# Edits to a nanobody against a polymerase beta nucleotidyltransferase domain protein

The target is the polymerase beta nucleotidyltransferase domain-containing protein from Synergistales.

Target sequence: MLSDTSLTFIRSVAEEYGAARVWLFGSCLTGPEGEAKDIDLAVEGLSSKDYHAFWDRLLWADELGGKPVDVIRVEDNGFLVPIILDEGAEIYADREPQKIALHRV

Starting nanobody, numbered sequentially along the chain: QLQLVESGGGLVQAGGSMRLSCAASGSSDNDRFGWHRQAPGKQRELVAAIFEDYPYYDDSVKGRFTISRDNTKNTVYLQMNSLKVEDTAVYYCARKDVSSGNQVYWGQGTQVTVSS

The two are predicted to dock like this:
């Protein structure tokens, strides 16, 4: 699983770039906290230019410990969207995220 | 094999321009490149990055620096205009191969010194 520090950083970058929504998926959703080997994200609401800038901002960030970062642009990957929505966790929205509202559970 | 060789550094007066080059033998279209800098006593920081024709810039250099890539020469450039004394640093070219676990390859660095 990804650490709280890493999640906080990713959310701050998403806000900086004006993303609409961001999901976390793959192996970083499971296992011991902070032991994820890589970071798989999906982003909605960025132009192609801003999507690549967002990806590089995360990929080169020391805050993520040099882990591999893969970012999928939702608008370009329609066939993957059902899988991401089913198996992923929404970690950021420009409104409150549904899957991370832990206060309600 | 995979080598990054920076060139183009040196001494320049504030307000001047300089172009850095990074020869990136063995690179592919899927590689992401970054220019980083490290000033004395500071941590290395990302200055600019590029994938294909999509650049990213740190706010401190936006509007003054331009990153570009020439795939026919396997070379990445950093055009630095309106240089300031605070741009003085060793500049490093870096390459990440996203398809192979984000292995990072660093150049040796080139010194850029901006005098007032």
């Amino acid at each position: 699983m990804l650490s709280d520090t890493s999640l906080t950083f990713i959310r701050s970058v998403a806000e900086e770039y004006g993303a609409a929504r961001v999901w976390l998926f793959g192996s970083c959703l499971t296992g011991p906290e902070g032991e994820a080997k890589d970071i798989d994200l999906a982003v909605e609401g960025l132009s192609s230019k801003d999507y690549h800038a967002f990806w590089d901002r995360l990929l080169w960030a020391d805050e993520l410990g040099g882990k591999p970062v893969d970012v999928i642009r939702v608008e370009d990957n329609g066939f993957l969207v059902p899988i991401i929505l089913d198996e992923g966790a929404e970690i950021y929205a420009d409104r409150e995220p549904q899957k991370i509202a832990l206060h309600r559970v | 094999q995979l080598q990054l060789v920076e060139s183009g550094g040196g001494l320049v007066q504030a307000g001047g321009s300089m172009r850095l080059s990074c020869a990136a033998s063995g690179s592919s279209d899927n590689d992401r490149f970054g220019w980083h800098r490290q000033a004395p006593g500071k941590q290395r920081e990302l200055v600019a990055a590029i994938f294909e024709d999509y650049p990213y810039y740190d706010d401190s250099v936006k509007g003054r620096f331009t990153i570009s890539r020439d795939n026919t020469k396997n070379t990445v450039y950093l055009q630095m205009n309106s240089l300031k004394v605070e741009d003085t640093a060793v500049y490093y070219c870096a390459r990440k191969d996203v398809s192979s676990g984000n292995q990072v390859y660093w150049g040796q660095g080139t010194q850029v010194t901006v005098s007032s």

All structures and effects on binding described here are computed predictions, not laboratory measurements.

1. Editing the binder with F33L, F51L and A94I decreases predicted affinity relative to the starting design, the initial reference. In that design, binder F51 in CDR2 rests on target H52, while A94 in CDR3 and, marginally, F33 in CDR1 meet target W60. The variant has no reliable placement on the target, so its contacts cannot explain the loss.

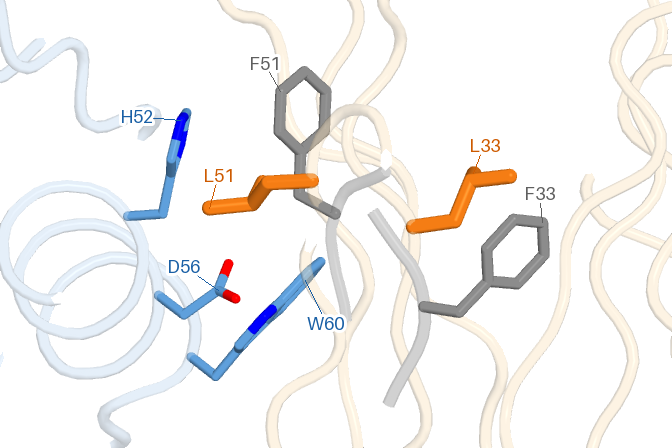
F51L and F33L near target H52, D56 and W60, with old side chains gray, new ones orange and target residues blue. Each close-up shows one of several predicted models, with close polar atoms joined by dashes; the text goes by what most predictions agree on, which may be fewer bonds.

2. With R32T, F33V and N102G, the modelled interaction gets weaker. Binder R32 in CDR1 normally forms a salt bridge with target D56, hydrogen-bonds to H52 and lies along W55 and L59, while binder N102 in CDR3 meets target P68. Shortening these side chains may sacrifice those contacts, but the new geometry is uncertain.

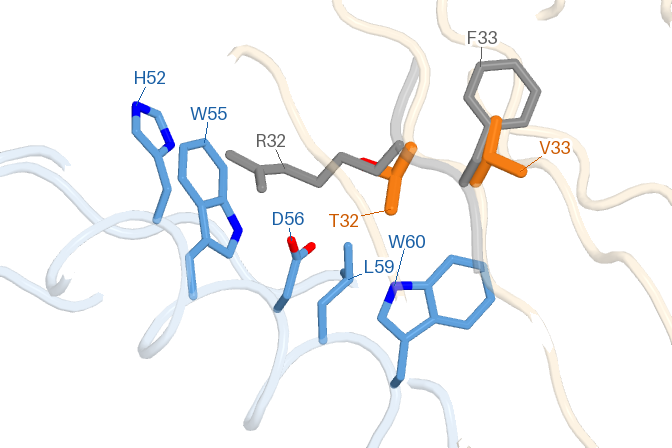
R32T and F33V overlaid on the reference pose, near target H52, W55, D56, L59 and W60.

3. The CDR3 edits K96R and S99G are predicted to stabilize the complex. Like the lysine, binder R96 lies against target L59 and W60, but its backbone hydrogen bond moves from target L59 to G66. Binder position 99 makes no lasting contact in either form. Arginine's longer reach toward the target loop plausibly helps, although the edits are not separated. Both enter the reference.

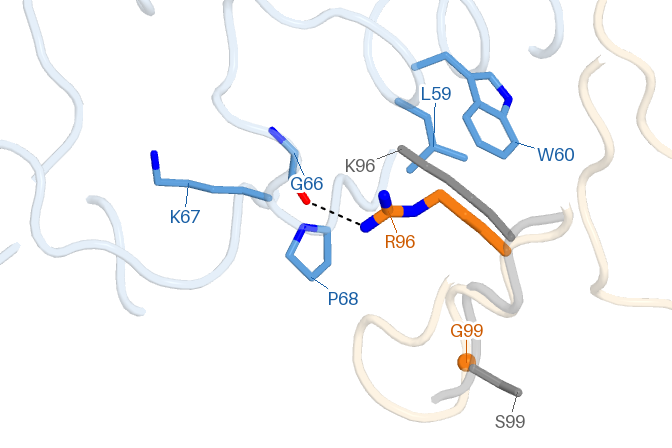
K96R and S99G with target L59, W60, G66, K67 and P68.

4. Predicted affinity decreases sharply with R32W, F51Y and Y56R. Tryptophan cannot reproduce the salt bridge from binder R32 to target D56, and in CDR2 a positive charge replaces the ring that rests on target R57. Either could contribute, though the variant cannot be positioned with confidence.

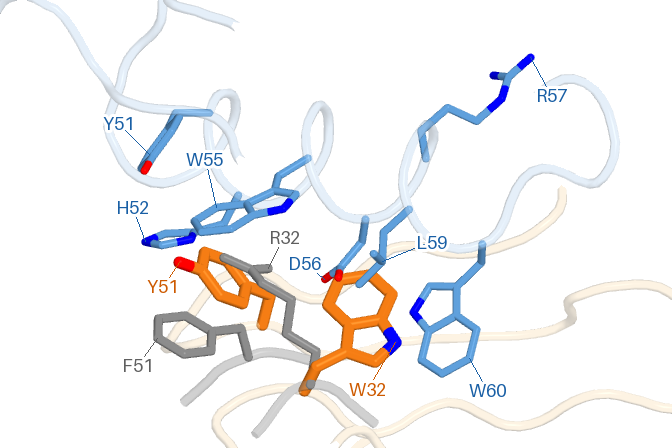
R32W and F51Y superimposed on the reference pose, near target H52, W55, D56 and R57.

5. R95S with V98K is predicted to destabilize the complex. In the reference CDR3, R95 only grazes target W60, whereas V98 sits against target W55. A charged lysine may suit that aromatic surface less well than valine, but no dependable arrangement emerges to support this.

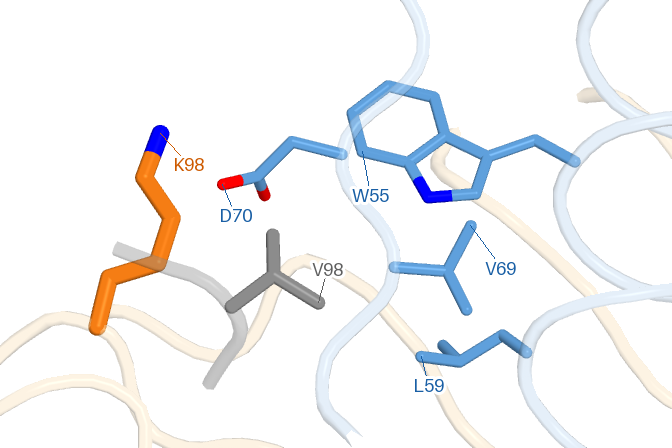
V98K placed on the reference pose, with target W55, L59, V69 and D70.

6. The variant carrying R32L, A49Y and I50Q has a much weaker modelled interaction. All three binder positions border target D56 in the reference: R32 pairs with its charge, A49 presses against it and I50 brushes it. Removing the charge partner while adding a bulky ring nearby may be costly, although the new contacts are unresolved.

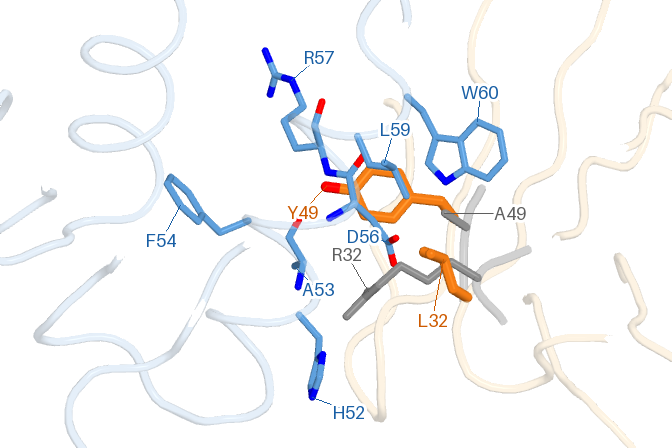
R32L and A49Y overlaid on the reference pose, around target H52, D56, R57 and W60.

7. Combining F51L and V104K greatly decreases predicted affinity. Beforehand, binder F51 contacts target H52, and binder V104 in CDR3 lies at the edge of target W60. These modest contacts do not account for so large a loss, and the variant's orientation is uncertain.

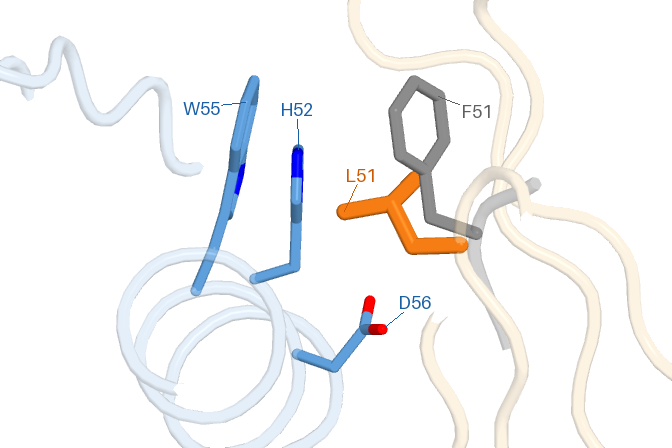
F51L on the reference pose, beside target H52, W55 and D56.

8. Y54Q and Y56M are predicted to destabilize the complex strongly. The edits remove two CDR2 rings from the target helix, where binder Y54 covers target K49 and H52, and binder Y56 meets target R57. Flexible replacements may cover this surface less well, but their positions are not reliably defined.

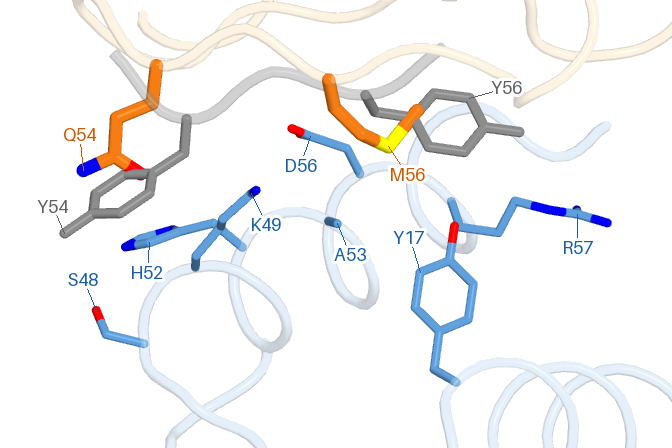
Y54Q and Y56M with target Y17, K49, H52, A53, D56 and R57.

9. With R32S, F33M and Y56I, the modelled interaction gets stronger. Binder S32 gives up the salt bridge but hydrogen-bonds to target D56 and W60, while binder M33 has no persistent contact. Binder I56 spans target A53, D56 and R57, where tyrosine meets only R57. Elsewhere, binder A49 loosens from target D56, and binder F51 spreads onto target W55, D56 and L59. The small serine may let this ring occupy surface vacated by arginine, though no edit is isolated. All three are carried forward.

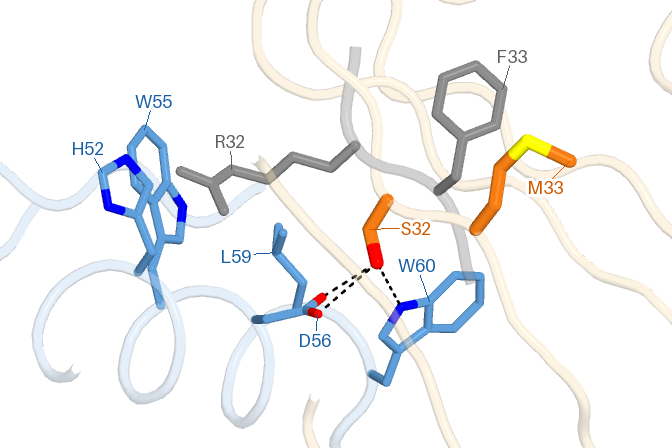
R32S and F33M with target H52, W55, D56, L59 and W60.

10. Against the new reference, S32G with I56V decreases predicted affinity steeply. Glycine lacks the hydroxyl that can bond to target D56 and W60, and valine offers less surface to target A53, D56 and R57. Both positions may now be too small, an inference made without a trustworthy model of the complex.

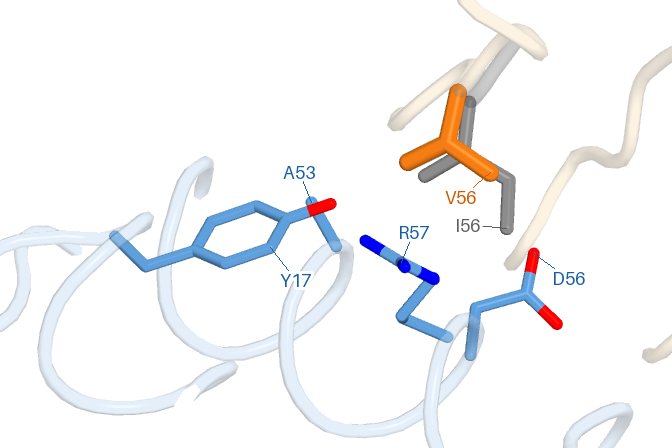
I56V superimposed on the reference pose, near target Y17, A53, D56 and R57.

11. I50F and N102D make the modelled interaction far weaker. Binder I50 only skims target D56, while binder N102 rests on target P68 and, in this reference, hydrogen-bonds to the G66 backbone. An aspartate side chain cannot donate such a bond, and phenylalanine may crowd CDR2. The resulting contacts remain undetermined.

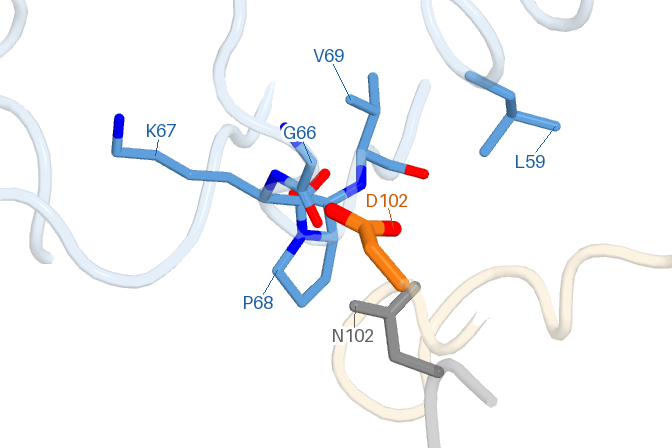
N102D overlaid on the reference pose, beside target G66, K67 and P68.

12. N102G with V104A leaves predicted affinity essentially unchanged. Binder G102 loses the hydrogen bond to target G66 and retains only faint contact with P68, while binder A104 no longer reaches target W60 as valine does. These contacts appear dispensable, or their loss is offset. The reference is retained.

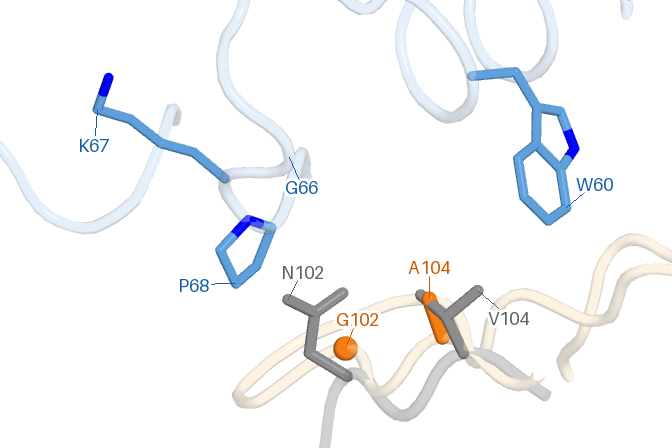
N102G and V104A with target W60, G66, K67 and P68.

13. The pair S32Q and Y54F is predicted to destabilize the complex severely. Glutamine may fit poorly where binder S32 bonds to target D56 and W60. Phenylalanine keeps the ring that meets target K49 and H52 but lacks the hydroxyl. With no convincing placement of the variant, the cause stays open.

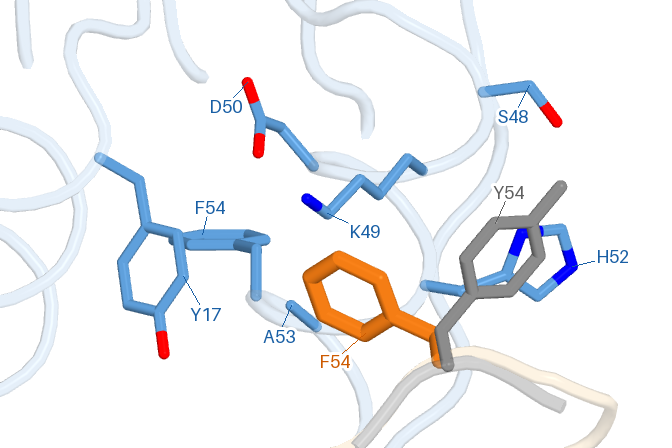
Y54F on the reference pose, near target S48, K49, H52 and A53.

14. Predicted affinity decreases greatly with F51Y and N102L. The first edit adds a hydroxyl to a binder ring lodged among target H52, W55, D56 and L59, and the second removes the amide near the target G66 backbone. Burying that hydroxyl could be unfavorable, but the computed arrangement is too uncertain to tell.

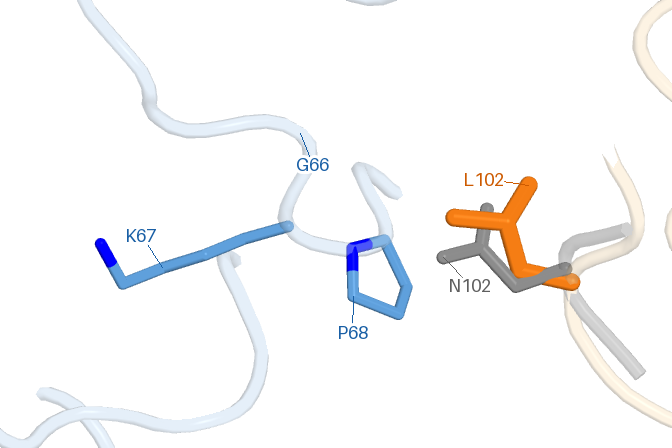
N102L superimposed on the reference pose, beside target G66, K67 and P68.

15. With E52D and R95G, the modelled interaction gets much weaker. Binder E52 in CDR2 lies against target H52, and binder R95 is peripheral to target W60. Aspartate may fall short of the histidine, and glycine may loosen CDR3. Neither idea can be checked against a reliable structure.

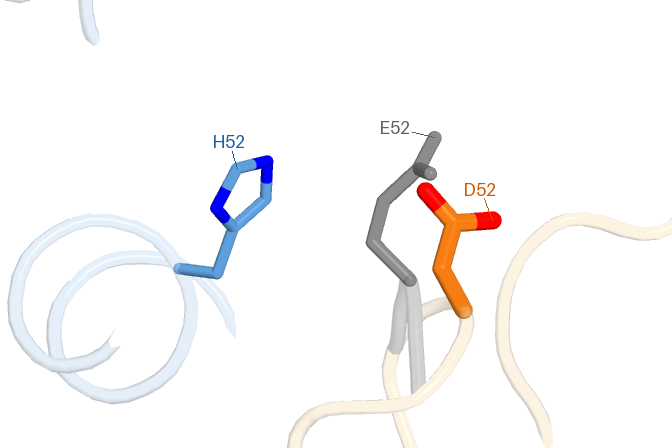
E52D overlaid on the reference pose, next to target H52.

16. A49D, I50L and Y54F together are predicted to destabilize the complex strongly. Where alanine makes only light contact, binder D49 presses a negative charge against target D56. Binder L50 and F54 keep their predecessors' contacts, while binder R96 loses a hydrogen bond to the target K67 backbone. Repulsion between the aspartates is the likeliest explanation, though it is not tested alone.

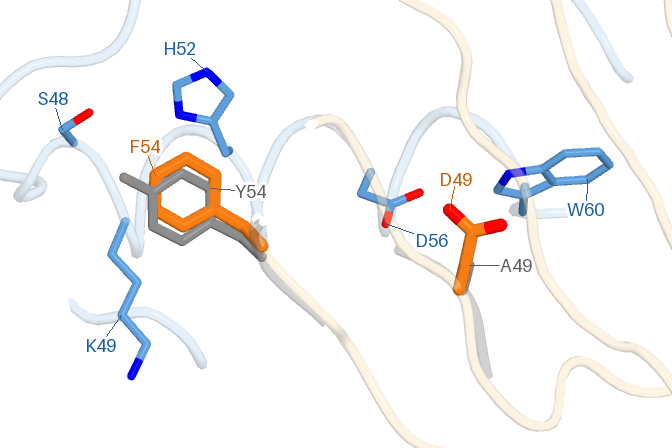
A49D and Y54F with target S48, K49, H52, D56 and W60.

17. N102G with V104K increases predicted affinity. Binder G102 again gives up the bond to target G66, and binder K104 trades valine's packing on target W60 for glancing contacts with L59, W60 and G66. Variant 12 differs only in having alanine at 104, so lysine supplies the advantage over it, although these light contacts do not show why. Both edits join the reference.

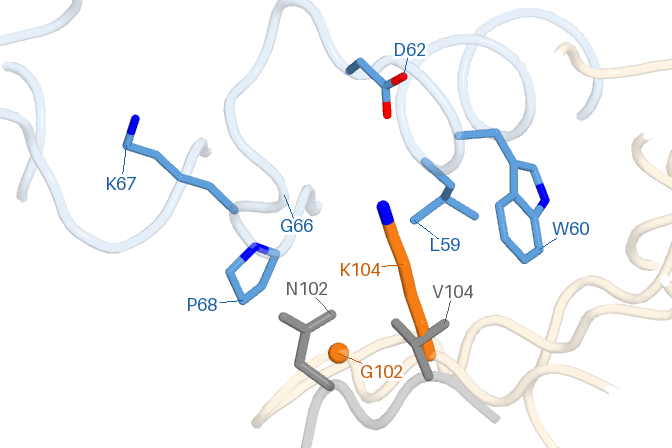
N102G and V104K with target L59, W60, D62, G66 and P68.

18. The modelled interaction stays about as strong with F51L and V98I. Binder L51 keeps target H52, W55 and D56 but loses L59, which binder I98 now reaches in addition to W55. Binder Y54 gains a hydrogen bond to target S48, while binder R96 stops packing against target L59. Gains and losses may cancel, and neither edit is kept.

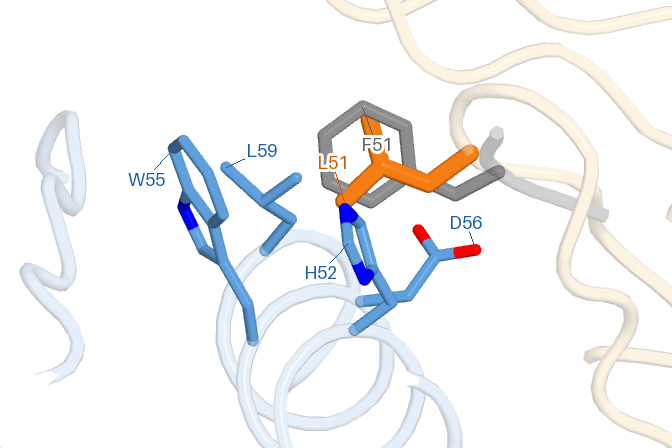
F51L with target H52, W55, D56 and L59.

19. F51L with I56R sharply decreases predicted affinity. Both residues preserve their packing partners, and binder R56 adds a salt bridge and a backbone hydrogen bond to target D56. Binder E52, Y54 and K104 gain polar contacts with target H52, S48 and D62, respectively, but framework L46 leaves target W60. Since variant 18 tolerates F51L, suspicion falls on I56R. Confining a charge close to target R57 may cost more than the added bonds return.

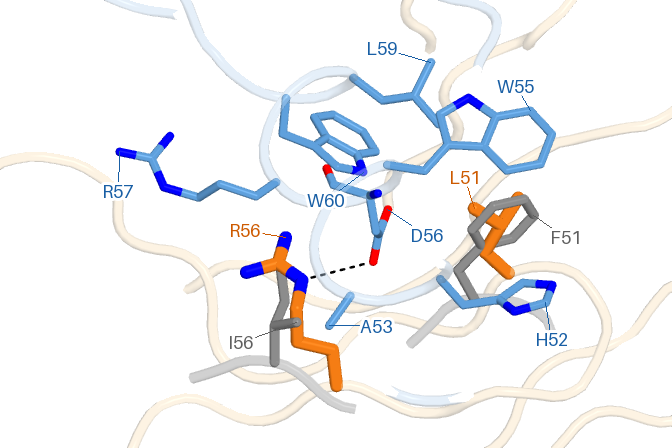
I56R and F51L with target H52, A53, D56, R57 and W60.

Variant 17 is the best design overall, carrying R32S, F33M, Y56I, K96R, S99G, N102G and V104K. Its predicted affinity is far above that of the starting design, and its interface is modelled with moderate confidence.

Final sequence: QLQLVESGGGLVQAGGSMRLSCAASGSSDNDSMGWHRQAPGKQRELVAAIFEDYPIYDDSVKGRFTISRDNTKNTVYLQMNSLKVEDTAVYYCARRDVGSGGQKYWGQGTQVTVSS

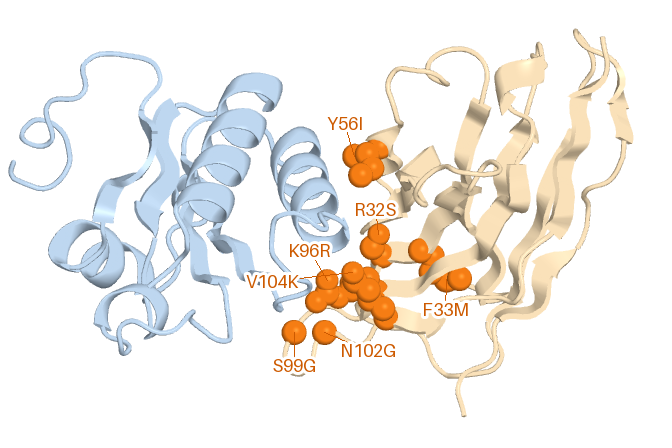
The final complex, with the target pale blue, the binder pale orange and side chains that differ from the start as orange spheres.

The predictions favor a binder that covers the target helix from K49 to W60 and reaches the following loop. Target W60 is surrounded by binder S32, A94 and R96, together with framework H36, L46 and W106. The preferred combination has a small hydrogen-bonding residue at binder position 32, a hydrophobic one at 51 against target H52, W55, D56 and L59, and isoleucine at 56 against target A53, D56 and R57. Binder E52 and aromatic Y54 flank target H52, a branched hydrophobic residue at 98 meets target W55, and arginine at 96 bonds to the backbone of target L59, G66 and K67.

The predictions disfavor an acid at binder position 49, arginine at 56, and trimming 32 and 56 further together, though these lessons come from combined edits. Context also matters: lysine at 104 is favored alongside G102, and leucine at 51 is tolerated alongside I98, yet F51L with V104K fares badly in an earlier reference. Extra polar contacts alone do not ensure a stronger modelled interaction.